# Nanobody substitutions against a transmembrane protein 256-like target

Target, transmembrane protein 256-like from Streptophytina (possibly a single domain of it): MMAAESMMAKLYPWHQVAAVSGAVGIGLGAFGAHVFKPQNPIYKEVWKTASLYHLVHTAALLATPVTKHPNIFGGLVTAGILAFSGSCYTVAYFEDRKYSFLAPFGGLAFIAAWGSLLF

Starting nanobody: QVQLVESGGGLVQVGGSLRLSCVVSGSDIGGKTMGWYRQAPGKRREMVADIFSDGGLMYAGSVKGRFTISRDNAKKTSYLQMNNVKPEDTGVYYCRLNAGGKYWGQGTQVTVSS

In silico complex, binder last:
């Protein structure tokens, strides 16, 4: 039976990551809605996609401690947020698709994270 | 220093054709996003056509099928072929390059007359 102190240690790191990611995600969402005015309107849609995936996976981080492999799930979700959403925010802000290099790898990290829940 | 110079603007009859050119100095253009934007009086600048860094093309709905964007990397030049022009195509046309920053030309006036 896991001690309450050990369970709190597993919750603490991923809870803090989720808290920071969530606050940043809300801020970036507000920026996208109220401040970000790209010359090509497609980049507004790219920003929205980045924000959607960012916030959905931020919420998923809160469930990390109850997964069979918390460091794998949490690590892959966090890597996905940074690579996928981070790349998409960068592409949208600079209006240049060359910054999309990491996005496919971020998407694969998300897929692997969700898949890891099966084992 | 990166500079963009547009040319080829002028007066054109409705239904006519015009070809705009944008010559880039201080940078190569291959593998970089380039585009043409326009601004009519009293309106904000709008996208007309983009070539993305991966070679994909995008056109505004109002010009699709009539305008063609292209480029010649050896000449560091982007082109906008404007066919079947309409009065609403009147405005100042700006060339844009994304090369570590966003660079704009000074613009060339296109006026469509009946």
């Amino acid at each position: 039976m896991m001690a309450a102190e050990s369970m709190m240690a597993k919750l603490y790191p991923w809870h803090q990551v989720a808290a920071v990611s969530g606050a940043v995600g809300i801020g970036l969402g507000a920026f996208g809605a109220h401040v970000f005015k790209p010359q090509n309107p497609i980049y507004k849609e790219v920003w929205k996609t980045a924000s959607l995936y960012h916030l959905v996976h931020t919420a998923a981080l809160l469930a990390t401690p109850v997964t069979k492999h918390p460091n794998i799930f949490g690590g892959l979700v966090t890597a996905g947020i940074l690579a996928f959403s981070g790349s998409c925010y960068t592409v949208a802000y600079f209006e240049d698709r060359k910054y999309s290099f990491l996005a496919p790898f971020g998407g694969l990290a998300f897929i692997a994270a969700w898949g890891s829940l099966l084992f | 220093q990166v500079q963009l110079v547009e040319s080829g603007g002028g007066l054109v009859q409705v239904g006519g054709s015009l070809r705009l050119s944008c010559v880039v100095s201080g940078s190569d253009i291959g593998g970089k996003t380039m585009g043409w934007y326009r601004q009519a009086p009293g309106k904000r600048r709008e996208m007309v056509a983009d070539i993305f860094s991966d070679g994909g093309l995008m056109y505004a709905g109002s010009v699709k099928g009539r305008f063609t964007i292209s480029r010649d990397n050896a000449k560091k030049t982007s082109y906008l072929q404007m066919n079947n022009v309409k009065p609403e195509d009147t405005g100042v046309y700006y060339c844009r390059l994304n090369a570590g920053g966003k660079y704009w030309g000074q613009g060339t006036q296109v006026t469509v007359s009946s």

The site comprised two stretches of the target, each joining loop to helix. In one, Gln39 and Asn40 lay in a loop and Pro41, Ile42 and Tyr43 in a helix. In the other, Glu95 and Asp96 formed a loop between helical Phe94 on one side and helical Arg97 and Lys98 on the other. The nanobody, numbered sequentially rather than by an antibody scheme, met this surface with CDR2, CDR3 and the framework residues Tyr37, Met47 and Trp104.

All structures and binding effects here were computed, not measured, and should be read as predictions. Each variant was built on and compared with the current lead, initially the starting nanobody.

## F52L

F52L reduced predicted binding. Phe52, in CDR2, had rested against target Arg97, whereas the leucine variant could not be placed reliably on the target. An aromatic ring offers arginine a broad, flat face, which a smaller, branched side chain probably could not replace.

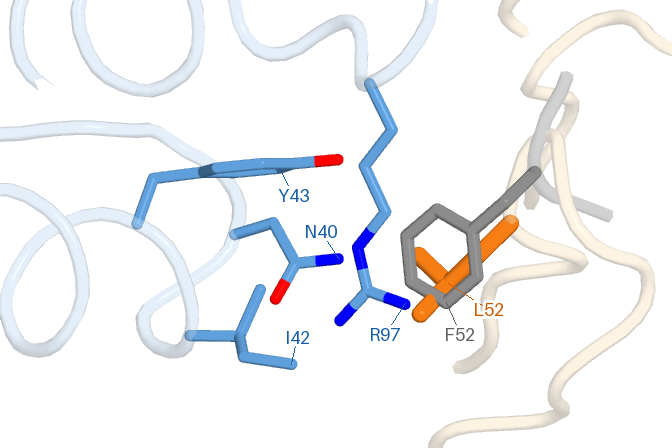
F52L near target Asn40, Ile42, Tyr43 and Arg97, with the old side chain in gray, the new one in orange and target residues in blue. Only one of the repeated predictions is pictured each time, with dashes for its possible hydrogen bonds; the discussion ignores those that don't recur across predictions.

## N98Y

The calculation disfavored N98Y. Asn98 of CDR3 had hydrogen-bonded to the backbone of target Glu95, and with tyrosine there the binding mode became uncertain. A short amide is well suited to meeting a loop's main chain, while tyrosine carries its polar group much farther out, on a ring that may not have fitted.

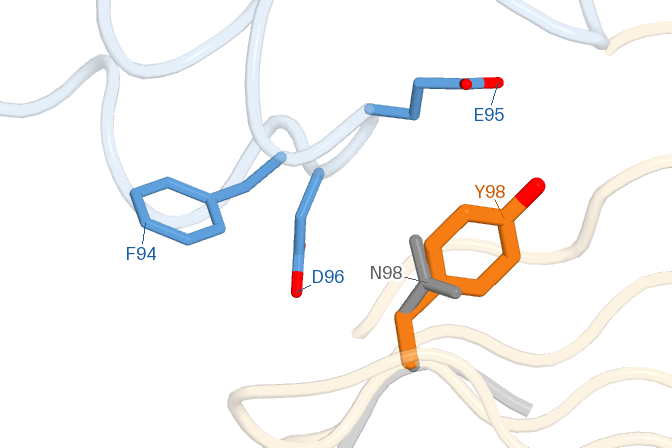
N98Y beside target Phe94, Glu95 and Asp96.

## D54N

With D54N, predicted binding was weaker. Asp54 in CDR2 had formed a salt bridge with target Arg97, and the asparagine variant gave no dependable model of the complex. Because asparagine is nearly the same size as aspartate, the missing negative charge was the likeliest cause.

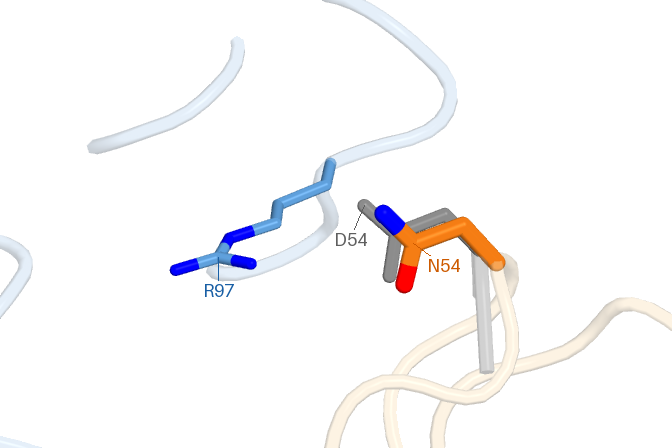
D54N and target Arg97, with the variant laid onto the earlier design's pose.

## R96L

R96L greatly improved predicted binding and became the current lead. Arg96 of CDR3 had made a salt bridge with target Glu95, yet the leucine that replaced it made no persistent contact with the target. The new interaction appeared over in CDR2, where Ser53 gained a hydrogen bond to target Asp96.

The benefit therefore seemed indirect. A shorter, neutral residue may have let the nanobody settle better onto the site, which would have been worth more than the salt bridge it gave up.

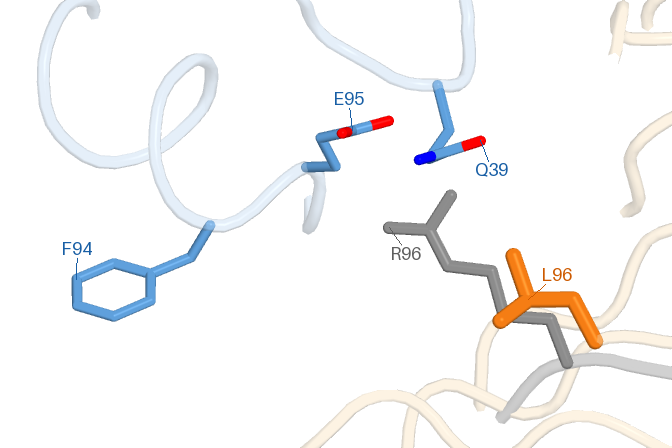
R96L with target Gln39, Phe94 and Glu95.

## D54W

Predicted binding was much weaker with D54W. The substitution removed the carboxylate that paired with target Arg97, and no convincing bound arrangement emerged. Tryptophan can stack against arginine, but here it apparently could not stand in for the charge, and its bulk may have added to the cost.

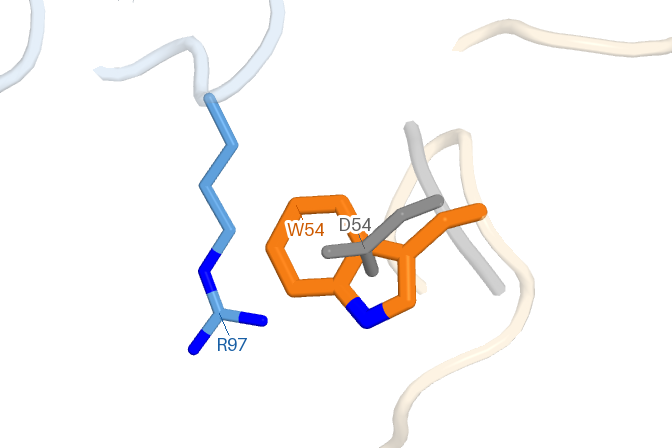
D54W and target Arg97, with the variant superimposed on the earlier design's pose.

## T33S

T33S was favored by the calculation and joined R96L in the current lead. Thr33, in CDR1, had only grazed target Glu95 and Asp96, and serine had no lasting contact with the target. Removing a methyl group may have eased the approach to this acidic loop, although the contacts themselves did not explain the gain.

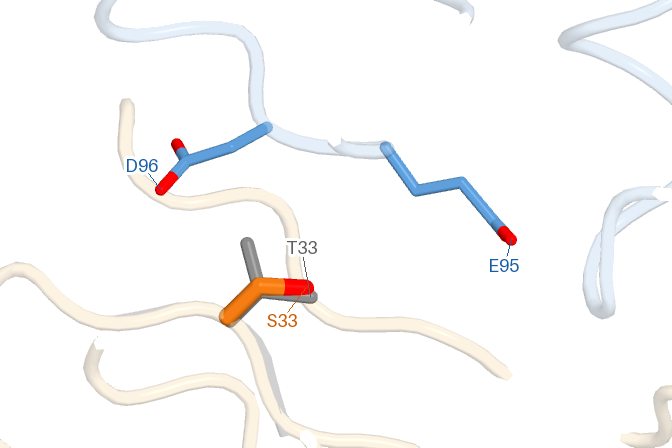
T33S next to target Glu95 and Asp96.

## M58T

Predicted binding was reduced by M58T. Met58 of CDR2 had lain against target Ile42, while threonine only brushed target Asn40. Framework Met47 picked up a contact with target Pro41, but this evidently did not compensate. Methionine's long, flexible, nonpolar chain probably reached the isoleucine in a way that a short, polar one could not.

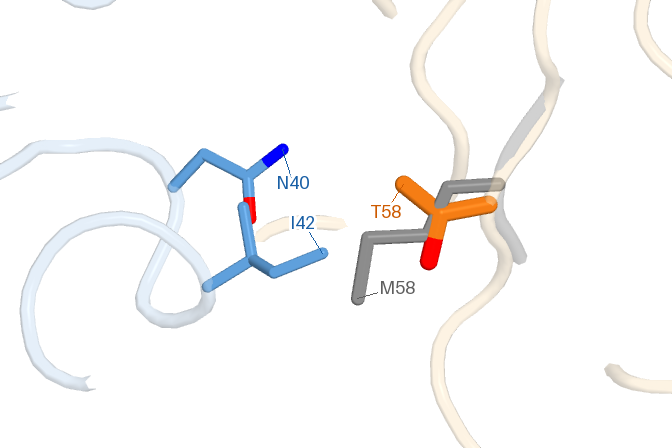
M58T with target Asn40 and Ile42.

## S53T

The S53T variant had weaker predicted binding. In the current lead, Ser53 of CDR2 hydrogen-bonded to target Asp96 and to the backbone of target Arg97 and Lys98. Threonine kept a hydroxyl but made only glancing contact with those residues. Its extra methyl group presumably held the hydroxyl out of position, suggesting very little spare room.

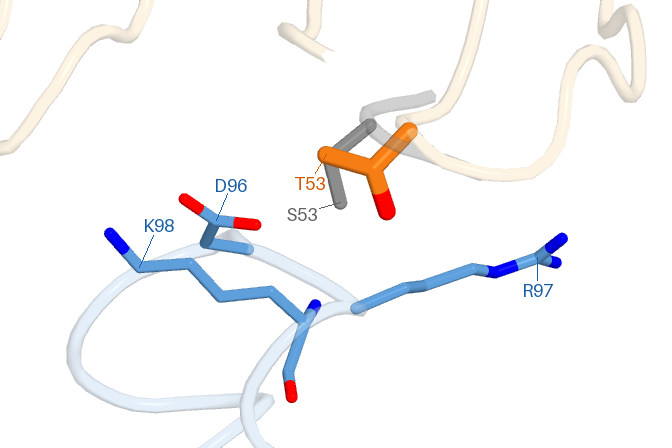
S53T against target Asp96, Arg97 and Lys98.

## D54E

D54E left predicted binding essentially unchanged and was not carried forward. Glutamate formed a salt bridge with target Arg97, just as aspartate had. Set beside the asparagine and tryptophan results, this suggested that binder position 54 needed a negative charge but could accommodate an extra methylene, perhaps because its arginine partner is long and flexible.

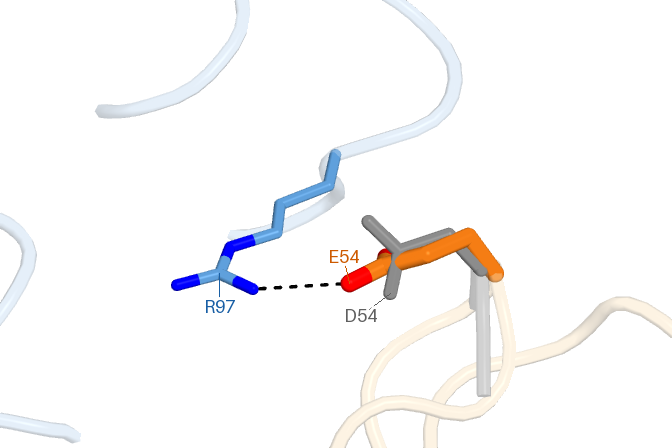
D54E and target Arg97.

## K102L

Predicted binding was stronger with K102L, which was added to R96L and T33S in the current lead. Lys102 of CDR3 had lain against target Gln39 and Glu95 and made a salt bridge with the latter. Leucine retained only slight contact with either.

For a second time, giving up a salt bridge to target Glu95 had helped in the models. Ion pairs at a protein surface often barely repay the cost of displacing water and immobilizing a long side chain. That may have applied here, but no new contact accounted for the improvement.

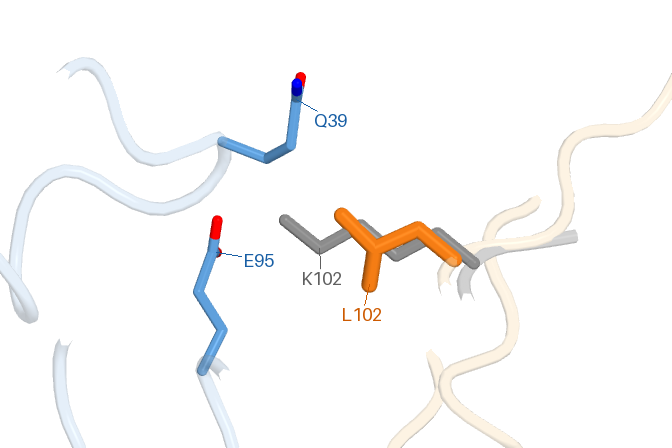
K102L beside target Gln39 and Glu95.

## L96R

L96R, which restored the original CDR3 residue, was disfavored by the calculation. Like the leucine it replaced, the arginine had no sustained contact with the target, so its former salt bridge did not return. Hydrogen bonds were lost elsewhere, from binder Tyr37 to the backbone of target Asn40 and from binder Asn98 to the backbone of target Phe94. This supported the inference that binder position 96 acted through the fit of other residues, and the current lead kept its leucine.

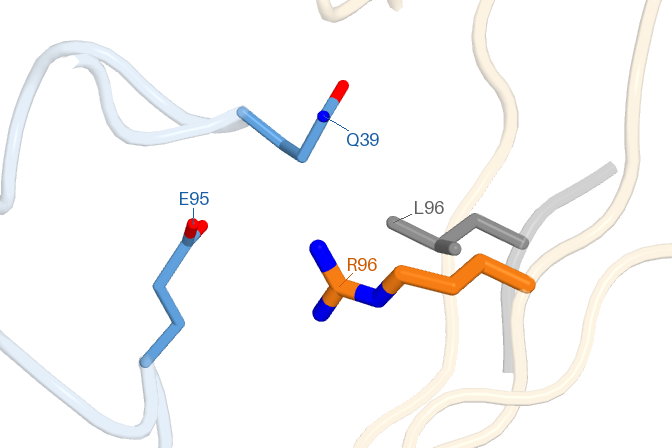
L96R with target Gln39 and Glu95.

## G56E

With G56E, predicted binding stayed about the same, and the substitution was not retained. Gly56 in CDR2 had made no regular contact with the target, whereas glutamate reached target Arg97 and formed a salt bridge. That arginine already had a partner in binder Asp54, so another carboxylate may have had little to add.

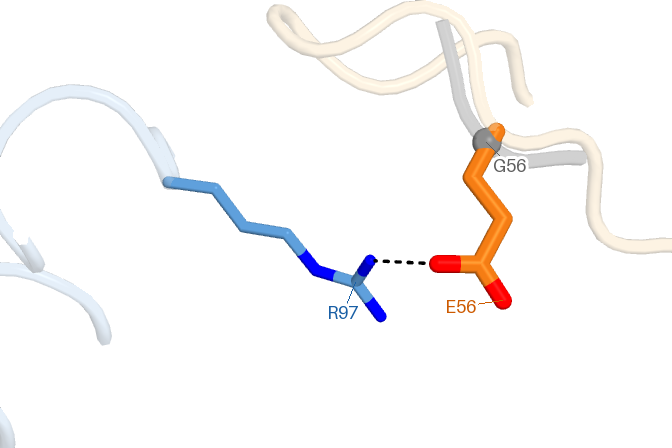
G56E and target Arg97.

## S53L

S53L sharply reduced predicted binding. Ser53 was by then hydrogen-bonded to target Asp96 and the backbone of target Lys98, and the leucine variant had no well-defined position on the target. Leucine cannot make those bonds, and it would have put nonpolar bulk into a polar spot where even threonine had seemed too large.

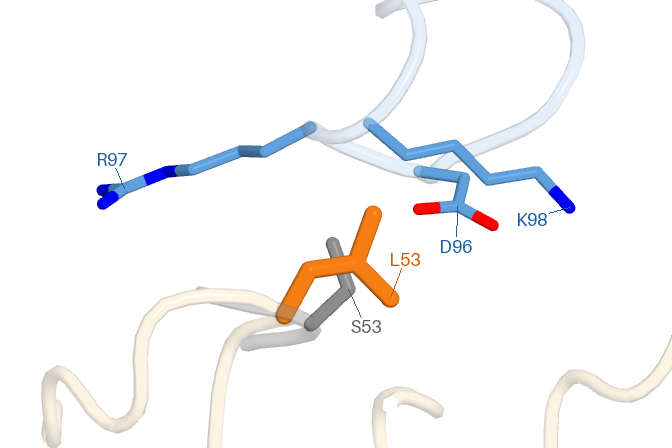
S53L with target Asp96, Arg97 and Lys98, the variant laid onto the earlier design's pose.

## F52Y

The calculation strongly disfavored F52Y. In the current lead, Phe52 nestled against target Ile42, Tyr43 and Arg97, bridging both stretches of the site. With tyrosine, the modeled complex was no longer trustworthy. The added hydroxyl may have clashed or been buried without a partner. Taken with the leucine result, this pointed to a space closely matched to a plain phenyl ring.

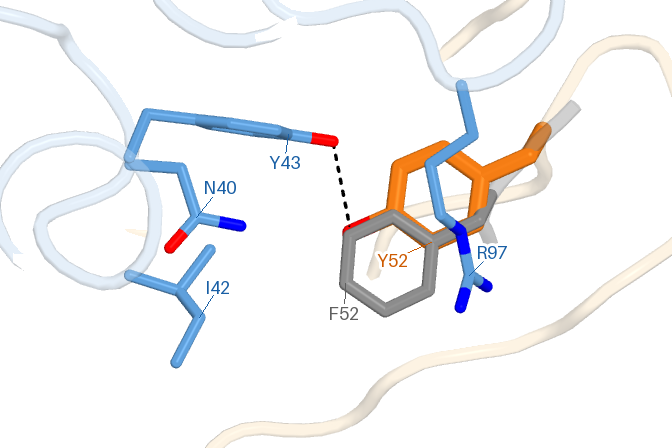
F52Y among target Asn40, Ile42, Tyr43 and Arg97.

## S53K

For S53K, predicted binding was far weaker. The substitution removed the hydroxyl that bonded to target Asp96 and the backbone of target Lys98, and the variant could not be positioned with any assurance. Lysine might in principle pair with the aspartate, but it was probably too long for so close an approach, and it brought positive charge near target Arg97 and Lys98.

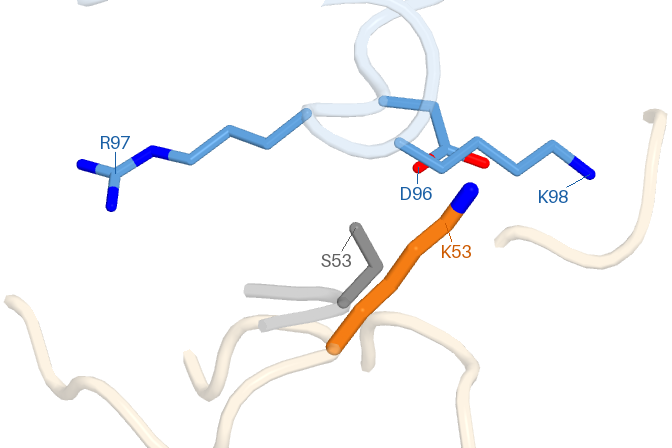
S53K with target Asp96, Arg97 and Lys98, the variant overlaid on the earlier design's pose.

## D50E

D50E made no appreciable difference to predicted binding, so the current lead kept aspartate. Asp50 of CDR2 had hydrogen-bonded to target Asn40, and glutamate did the same. Either carboxylate can accept a hydrogen bond from the asparagine amide, and there appeared to be enough room for the longer one.

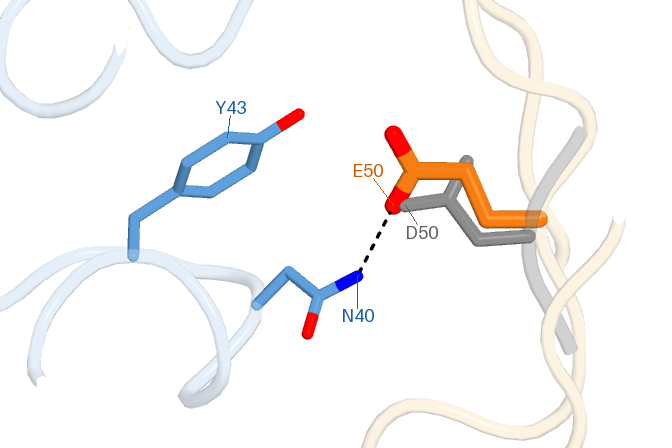
D50E near target Asn40 and Tyr43.

## S53R

Predicted binding was heavily reduced with S53R. The serine's hydrogen bonds to target Asp96 and the backbone of target Lys98 gave way to a complex of uncertain geometry. Arginine is a good hydrogen-bond donor, but, like lysine, it is long and positively charged. Since every larger residue tried here had been disfavored, whether polar, nonpolar or basic, size was the simplest shared explanation.

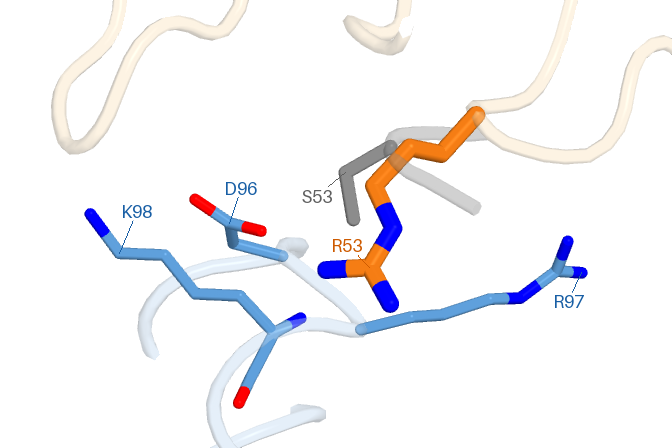
S53R against target Asp96, Arg97 and Lys98.

## The final design

The best design was T33S/R96L/K102L, with far stronger predicted binding than the starting nanobody and an interface modeled with moderate confidence.

Final sequence: QVQLVESGGGLVQVGGSLRLSCVVSGSDIGGKSMGWYRQAPGKRREMVADIFSDGGLMYAGSVKGRFTISRDNAKKTSYLQMNNVKPEDTGVYYCLLNAGGLYWGQGTQVTVSS

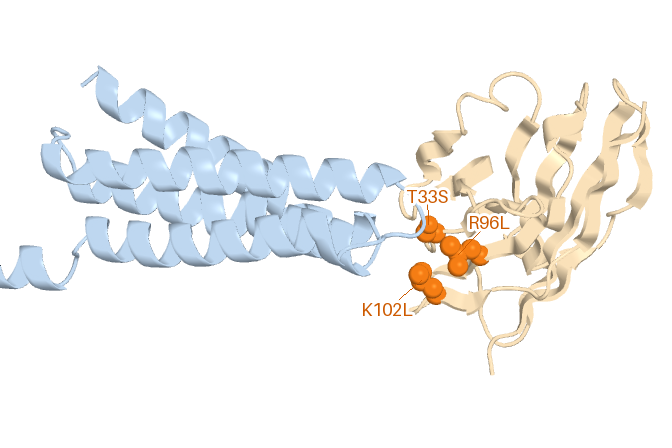
The whole final complex, with the target in pale blue, the nanobody in pale orange and the side chains that differ from the start as orange spheres.

## What this target wants from a binder

In the predictions, CDR2 carried much of the interface. They favored phenylalanine at binder position 52, against target Ile42, Tyr43 and Arg97, and a small serine at 53, hydrogen-bonded to target Asp96 and the backbone of target Lys98. Position 54 called for a negative charge facing target Arg97, and either aspartate or glutamate served, as both did at 50 opposite target Asn40. At 58, the long, nonpolar methionine was preferred against target Ile42.

In CDR3, the models favored the compact Asn98, bonded to the backbone of target Phe94 and Glu95. Framework Tyr37 and Trp104 lay against target Gln39, with Tyr37 also bonding to the backbone of target Asn40 and binder Met47 resting against that same residue. These framework positions were never varied, so their importance remained untested.

Near target Glu95, the calculations preferred leucine to the original basic residues at binder positions 96 and 102, and serine to threonine at 33, although none of these replacements made a substantial contact itself. They argued against enlarging binder positions 53 or 98, replacing the phenyl ring at 52, removing the charge at 54 or putting a short, polar residue at 58. Salt bridges alone were a poor guide: the one with Asp54 appeared important, an extra one to target Arg97 added no clear benefit, and predicted binding improved when those to target Glu95 were given up.